The target was a DUF493 domain-containing protein from Sulfurimonadaceae.

Target sequence: MAATCIDADYKGEERYTKISLAYDTDEQYKEINAALAKIHEEHKLDRSVYLTTGSNGRKIIVVEYHDDYDREAGEIFEKLMKMLKIEQCNL

Starting minibinder: GVRVILKDAEKEDRKGRPYKFWLVKIESNGTEIAEFKAFNSKISALDLKSVTLTPNSDDTATVTLVFKDDTEERYYIFTVPKGDLTVIRQ

A model of the two together, with the target as the first chain:
Amino acid sequence: MAATCIDADYKGEERYTKISLAYDTDEQYKEINAALAKIHEEHKLDRSVYLTTGSNGRKIIVVEYHDDYDREAGEIFEKLMKMLKIEQCNL
Amino acid sequence: GVRVILKDAEKEDRKGRPYKFWLVKIESNGTEIAEFKAFNSKISALDLKSVTLTPNSDDTATVTLVFKDDTEERYYIFTVPKGDLTVIRQ
């Protein structure tokens, strides 16, 4: 099957932000990691990155921010949406 | 060799509020090559379920840390030089 779009999800709470990026292909994996590296250069916020699997078996890269980064994390999410062309792909 | 060092840690956020995490360091031949926080900052103490080192076809290896609770598994994956694996929990 041809790859679908990268899907993004944002979950924010006090002192915790979780950004989830679901993907299918090795190319998407590489694109996500490149975007995350650029974000880290620009924002340099304390973060954790890991892999997990969604309920549908899709692979997910998760970025967590464990501090009171509400404003920054929202900005980061919007940048990731643009860098990975998520809205454009889903049109 | 490759050392994976795990330590219970606590840090204050920018507003002075404490939070706890696993601090994980990965060293290769005495040089730190990675340092990260390994679990959900909010409520759960994820258990470390495994640390494995899998040789690659070149002179590197892949270290995989699996953390788990009753709802999810998390995989932290790193490329390192080949070597014997030592895991240290402090």

All structures and outcomes described here were computed, and none came from a binding measurement.

## Trial 1: Position 75

Replacing the binder's tyrosine 75 with glutamate was predicted to impair binding relative to the starting design, the first template. Tyr75, in strand 6, had made a backbone-to-backbone hydrogen bond with the target's Leu51 and packed against it. The variant had no reliable pose. Glutamate could offer the same backbone bond, so the likelier problem was a charge replacing the ring beside a hydrophobic residue.

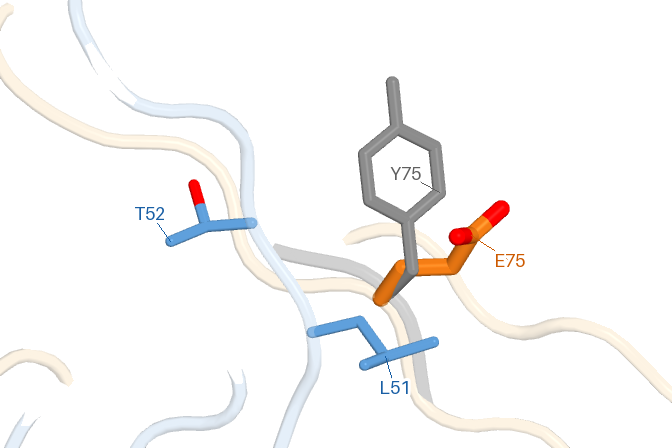
Tyrosine 75 to glutamate near target Leu51 and Thr52, overlaid on the template's pose, with the old side chain gray, the new one orange and target residues blue. Each close-up shows one of several predicted models, with close polar atoms joined by dashes; the text follows the consensus of the predictions, so the two can differ.

## Trial 2: Position 74

With arginine 74 changed to isoleucine, computed binding went down sharply. Arg74, also in strand 6, had packed and hydrogen-bonded against the target's Tyr50 and formed a salt bridge with its Glu64. Isoleucine's short, nonpolar side chain could supply neither polar interaction, which may explain why no dependable pose emerged.

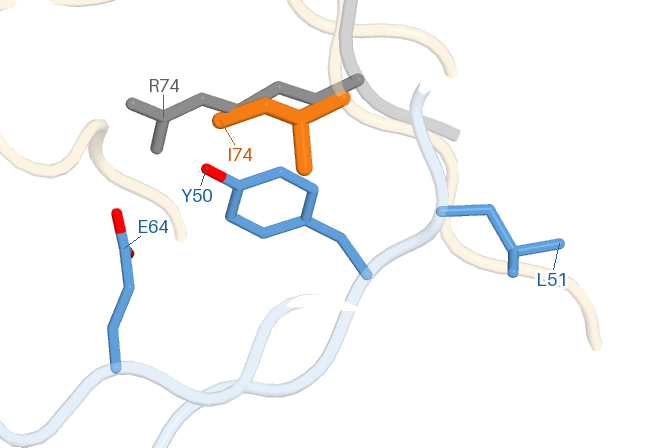
Arginine 74 to isoleucine, overlaid on the template's pose, with target Tyr50, Leu51 and Glu64.

## Trial 3: Positions 63, 75 and 77

Valine 63 to leucine, tyrosine 75 to glutamate and isoleucine 77 to valine were together disfavored by the calculation. Val63, in strand 5, had made no steady target contact, whereas Tyr75 and Ile77 had both rested on the target's Leu51. The variant's placement was uncertain. Thinner hydrophobic cover for Leu51 was a plausible cause, and Glu75 alone had already been unfavorable.

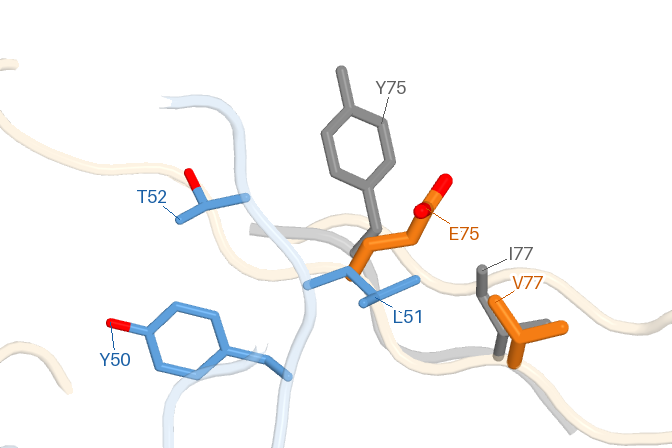
Isoleucine 77 to valine and tyrosine 75 to glutamate, overlaid on the template's pose, with target Tyr50, Leu51 and Thr52.

## Trial 4: Position 74

Arginine 74 to methionine made the modelled interaction much weaker, leaving no trustworthy pose. Methionine approaches arginine in length and flexibility but cannot form its salt bridge with the target's Glu64. Together with the isoleucine result, this suggested that nonpolar packing on target Tyr50 was insufficient without the charged tip.

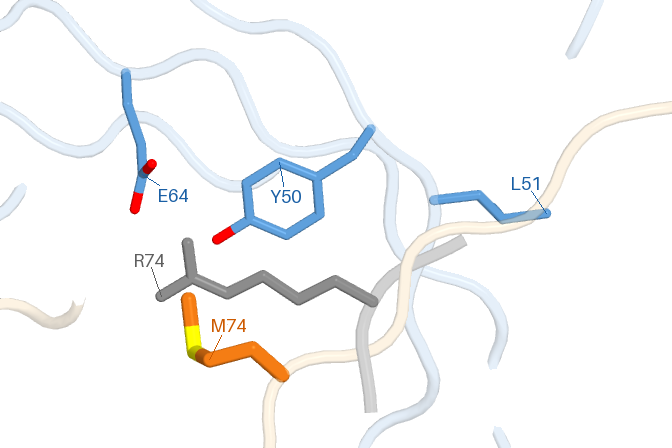
Arginine 74 to methionine, with target Tyr50, Leu51 and Glu64.

## Trial 5: Positions 19, 39 and 77

Tyrosine 19 to arginine, phenylalanine 39 to proline and isoleucine 77 to leucine were jointly predicted to improve binding. Arg19, in strand 2, packed on the target's His66 as tyrosine had, and Leu77 preserved the contact with target Leu51. Phe39, in strand 3, had only grazed target Glu64 and His66; proline made no steady contact.

The pose shifted. Binder Lys11 and Lys37 gained salt bridges to target Asp67, and Lys37 met His66, while binder Arg17 lost its bridge to target Asp68. No single replacement could be credited, and all three entered the template.

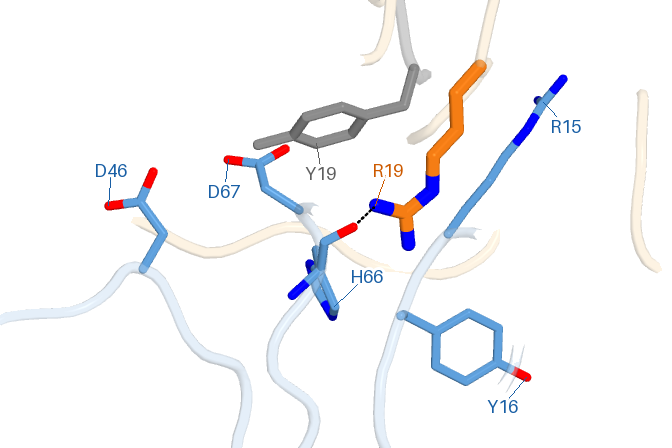
Tyrosine 19 to arginine, with target Arg15, Tyr16, Asp46, His66 and Asp67.

## Trial 6: Positions 19, 34 and 75

The predicted effect of combining arginine 19 to tyrosine, alanine 34 to glycine and tyrosine 75 to glutamate was strongly negative. The pose became unreliable. Arg19 and Tyr75 had touched the target's His66 and Leu51, respectively, while Ala34 had no steady contact. Glu75 was again suspect, although glycine might also have loosened strand 3.

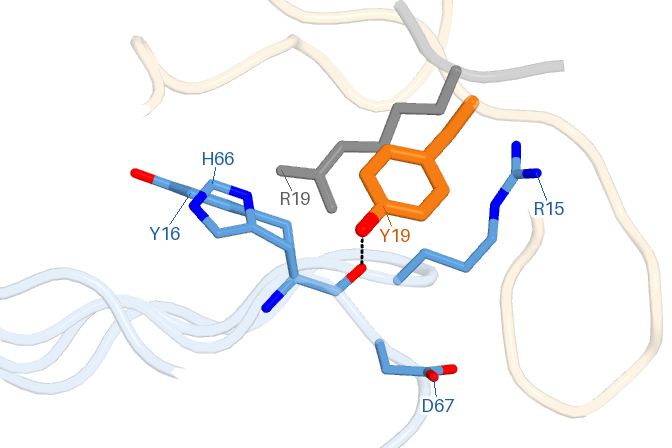
Arginine 19 to tyrosine, with target Arg15, Tyr16, His66 and Asp67.

## Trial 7: Positions 19, 21 and 23

Computed binding fell steeply with arginine 19 to tyrosine, phenylalanine 21 to tyrosine and leucine 23 to lysine. Of these strand 2 residues, only Arg19 had steadily touched the target, at His66, and the variant found no convincing pose. Added polarity at 21 and 23 may have disturbed the binder's own packing, but the effects could not be separated.

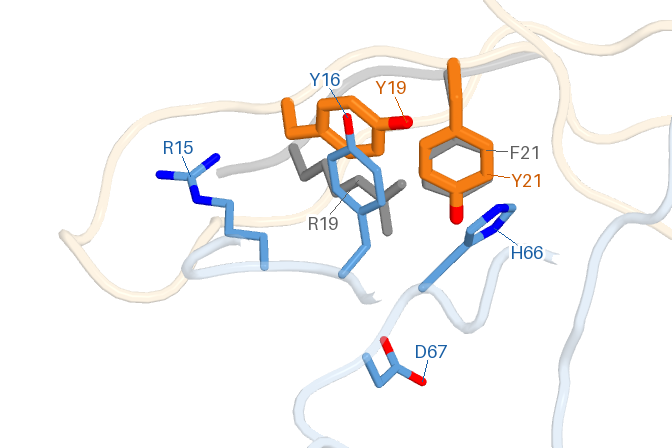
Arginine 19 to tyrosine and phenylalanine 21 to tyrosine, overlaid on the template's pose, with target Arg15, Tyr16, His66 and Asp67.

## Trial 8: Position 22

Tryptophan 22 to leucine, in strand 2, was favored by the calculation and joined the template. Neither side chain steadily touched the target. Elsewhere, the backbone of binder Arg14 gained a hydrogen bond to target Asp67, but binder Asp13 approached the like-charged Asp67 and Asp68, and binder Lys11 and Lys37 lost contacts. This mixed exchange did not explain the gain.

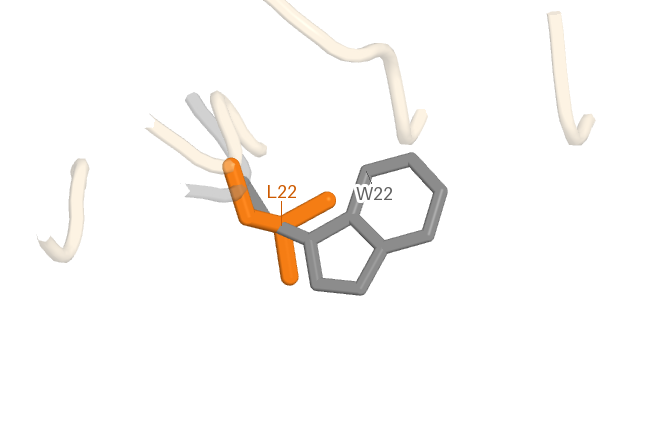
Tryptophan 22 to leucine, with no target residue close enough to draw.

## Trial 9: Position 72

Changing the binder's glutamate 72 to arginine was predicted to impair binding severely. This loop residue had merely brushed the target's Tyr50, and arginine made no steady contact. The pose moved, and despite some new contacts, binder Arg17, Glu73 and Arg74 lost interactions with target Glu14, Thr52 and Tyr50, respectively. Reversing the charge may have unsettled the adjoining strand 6.

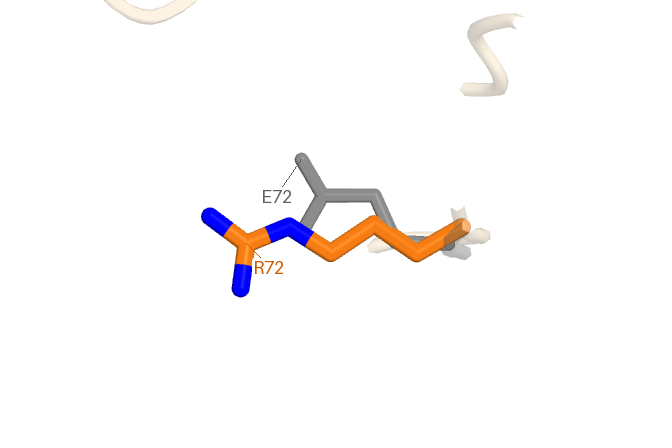
Binder glutamate 72 to arginine, with the old binder overlaid on the new pose and no target residue close enough to draw.

## Trial 10: Position 63

The modelled interaction got stronger with valine 63 to leucine alone, and this variant became the template. Position 63 still made no steady target contact, but the binder's Glu72 now formed a salt bridge with target Lys18 and both packed and hydrogen-bonded against Tyr50. The larger side chain probably acted indirectly, by adjusting the binder's packing. Its companions in trial 3 may have masked this benefit.

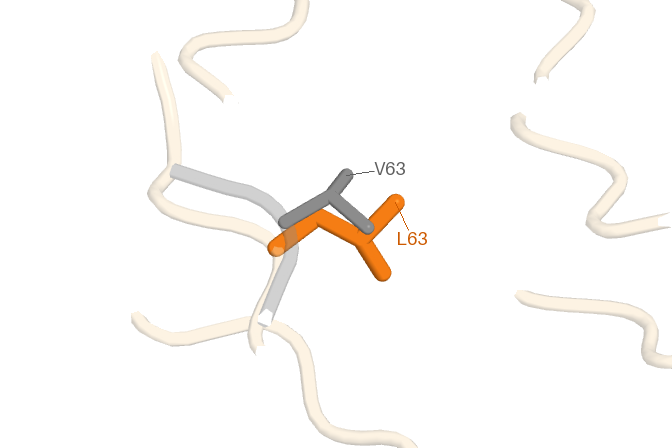
Valine 63 to leucine, with no target residue close enough to draw.

## Trial 11: Position 19

Arginine 19 to tyrosine, by itself, had a negative predicted effect. In this template, Arg19 hydrogen-bonded to the backbones of the target's Arg15 and His66 and packed on Arg15 despite their like charges. Tyrosine kept only the packing. Binder Pro18, Phe36 and Pro39 gained contacts, but binder Glu72 lost its bridge to target Lys18. Arginine's hydrogen bonds to the backbone apparently outweighed the repulsion.

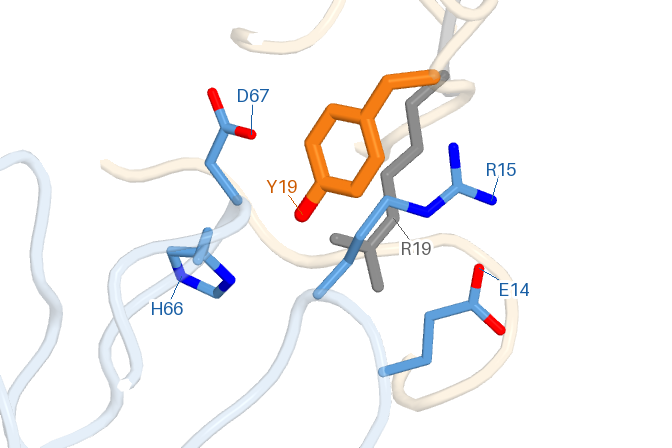
Arginine 19 to tyrosine, with target Glu14, Arg15, His66 and Asp67.

## Trial 12: Position 75

Tyrosine 75 to glutamate, made in the current template, sent computed binding far down. Tyr75 had still paired with and packed on the target's Leu51, and the variant could not be placed reliably. Gains elsewhere had evidently not removed the need for hydrophobic contact here.

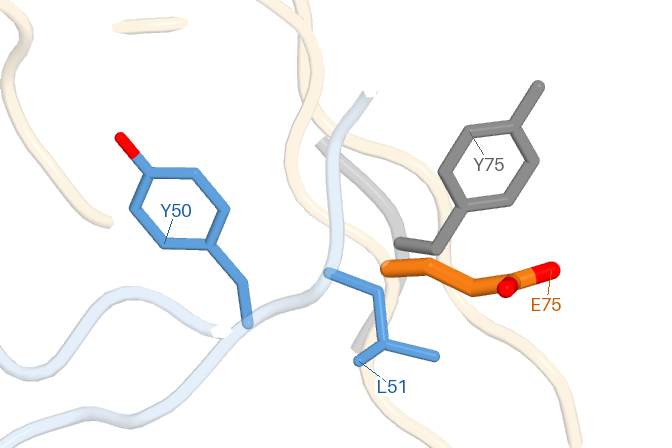
Tyrosine 75 to glutamate, overlaid on the template's pose, with target Tyr50 and Leu51.

## Trial 13: Positions 19, 35 and 66

The calculation disfavored arginine 19 to tyrosine combined with glutamate 35 to serine and valine 66 to isoleucine. Binder positions 35 and 66 had no steady target contact before or after. Tyr19 packed on target Arg15 and hydrogen-bonded to His66, yet arginine's bonds to their backbones were gone, as was the bridge from binder Glu72 to target Lys18. The pattern resembled that of Tyr19 alone.

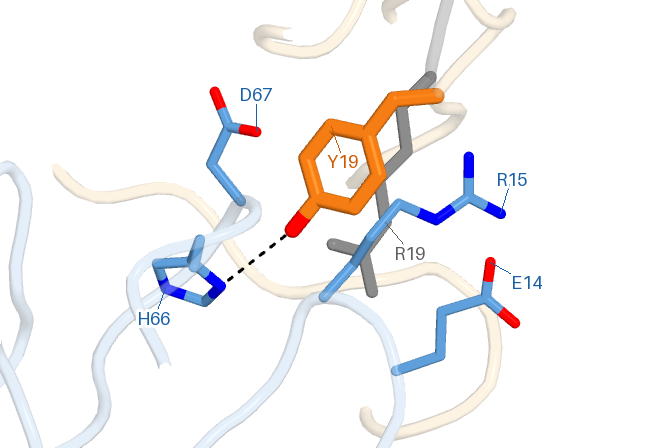
Arginine 19 to tyrosine, with target Glu14, Arg15, His66 and Asp67.

## Trial 14: Position 27

Glutamate 27 to leucine weakened the modelled interaction greatly. Neither residue, in strand 2, made steady contact with the target, although binder Glu72 lost its bridge to target Lys18 and its packing on Tyr50. The contacts did not reveal how the effect travelled or why it was so large.

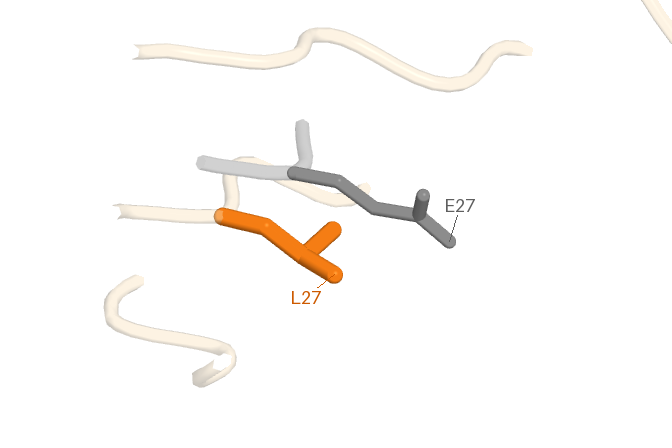
Glutamate 27 to leucine, with no target residue close enough to draw.

## Trial 15: Positions 19, 45 and 75

Arginine 19 to tyrosine, alanine 45 to lysine and tyrosine 75 to glutamate had a strongly negative predicted effect and gave no credible pose. The replacements removed the side chains that had engaged the target's Arg15, His66 and Leu51; Ala45, in a loop, had made no steady contact. Since Tyr19 and Glu75 were each unfavorable alone, little could be inferred about Lys45.

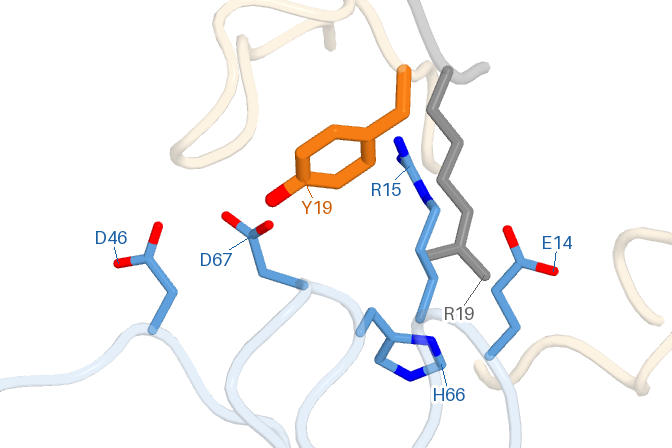
Arginine 19 to tyrosine, with target Glu14, Arg15, Asp46, His66 and Asp67.

## Trial 16: Position 14

With arginine 14 changed to histidine, computed binding dropped sharply and the pose became uncertain. From its binder loop, Arg14 had packed on the target's Asp67 and Tyr69, hydrogen-bonded to Asp67 and the Asp68 backbone, and formed a salt bridge with the target's Glu72. Histidine, shorter and mostly neutral, probably could not span this acidic patch.

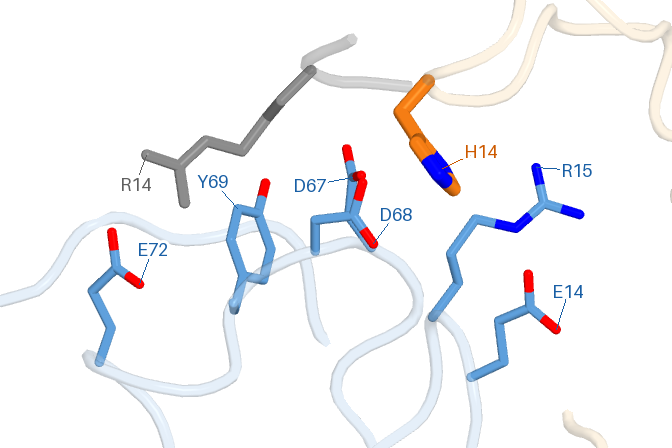
Arginine 14 to histidine, overlaid on the template's pose, with target Glu14, Arg15, Asp67, Asp68, Tyr69 and Glu72.

## The resulting design

The best design was the template from trial 10, carrying Arg19, Leu22, Pro39, Leu63 and Leu77. Its interface was modelled with confidence, and its predicted binding was far better than the starting design's.

Final minibinder: GVRVILKDAEKEDRKGRPRKFLLVKIESNGTEIAEFKAPNSKISALDLKSVTLTPNSDDTATLTLVFKDDTEERYYLFTVPKGDLTVIRQ

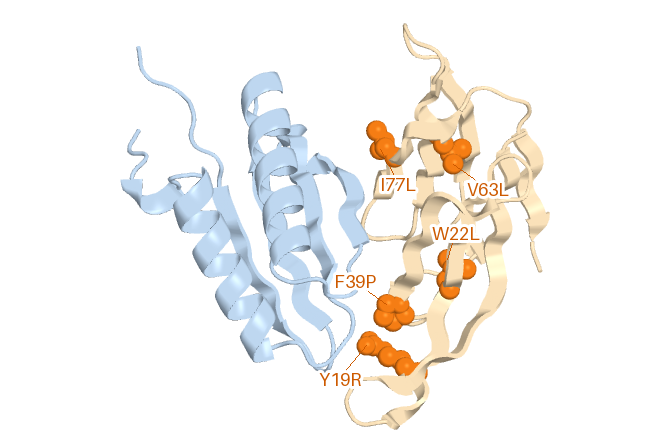
The whole final complex, with the target pale blue, the binder pale orange and the side chains that differ from the start as orange spheres.

The predictions favored a binder strand paired with the target at Leu51, with hydrophobic side chains covering Val49, Tyr50 and Leu51, as binder Tyr75, Tyr76 and Leu77 did. Beside these, they favored arginine at binder position 74 for target Glu64, and glutamate at 72 for target Lys18 and Tyr50. At the target's loops, they favored long, positive hydrogen-bond donors: Arg14 for the acidic stretch from Asp67 to Glu72, and Arg19 for the backbones of Arg15 and His66.

The calculations argued against glutamate at binder position 75, nonpolar residues at 74, charge reversal at 72, histidine at 14 and, in the later template, tyrosine at 19. Positions without direct contact also mattered: leucine was favored at 22 and 63, but strongly disfavored in place of Glu27.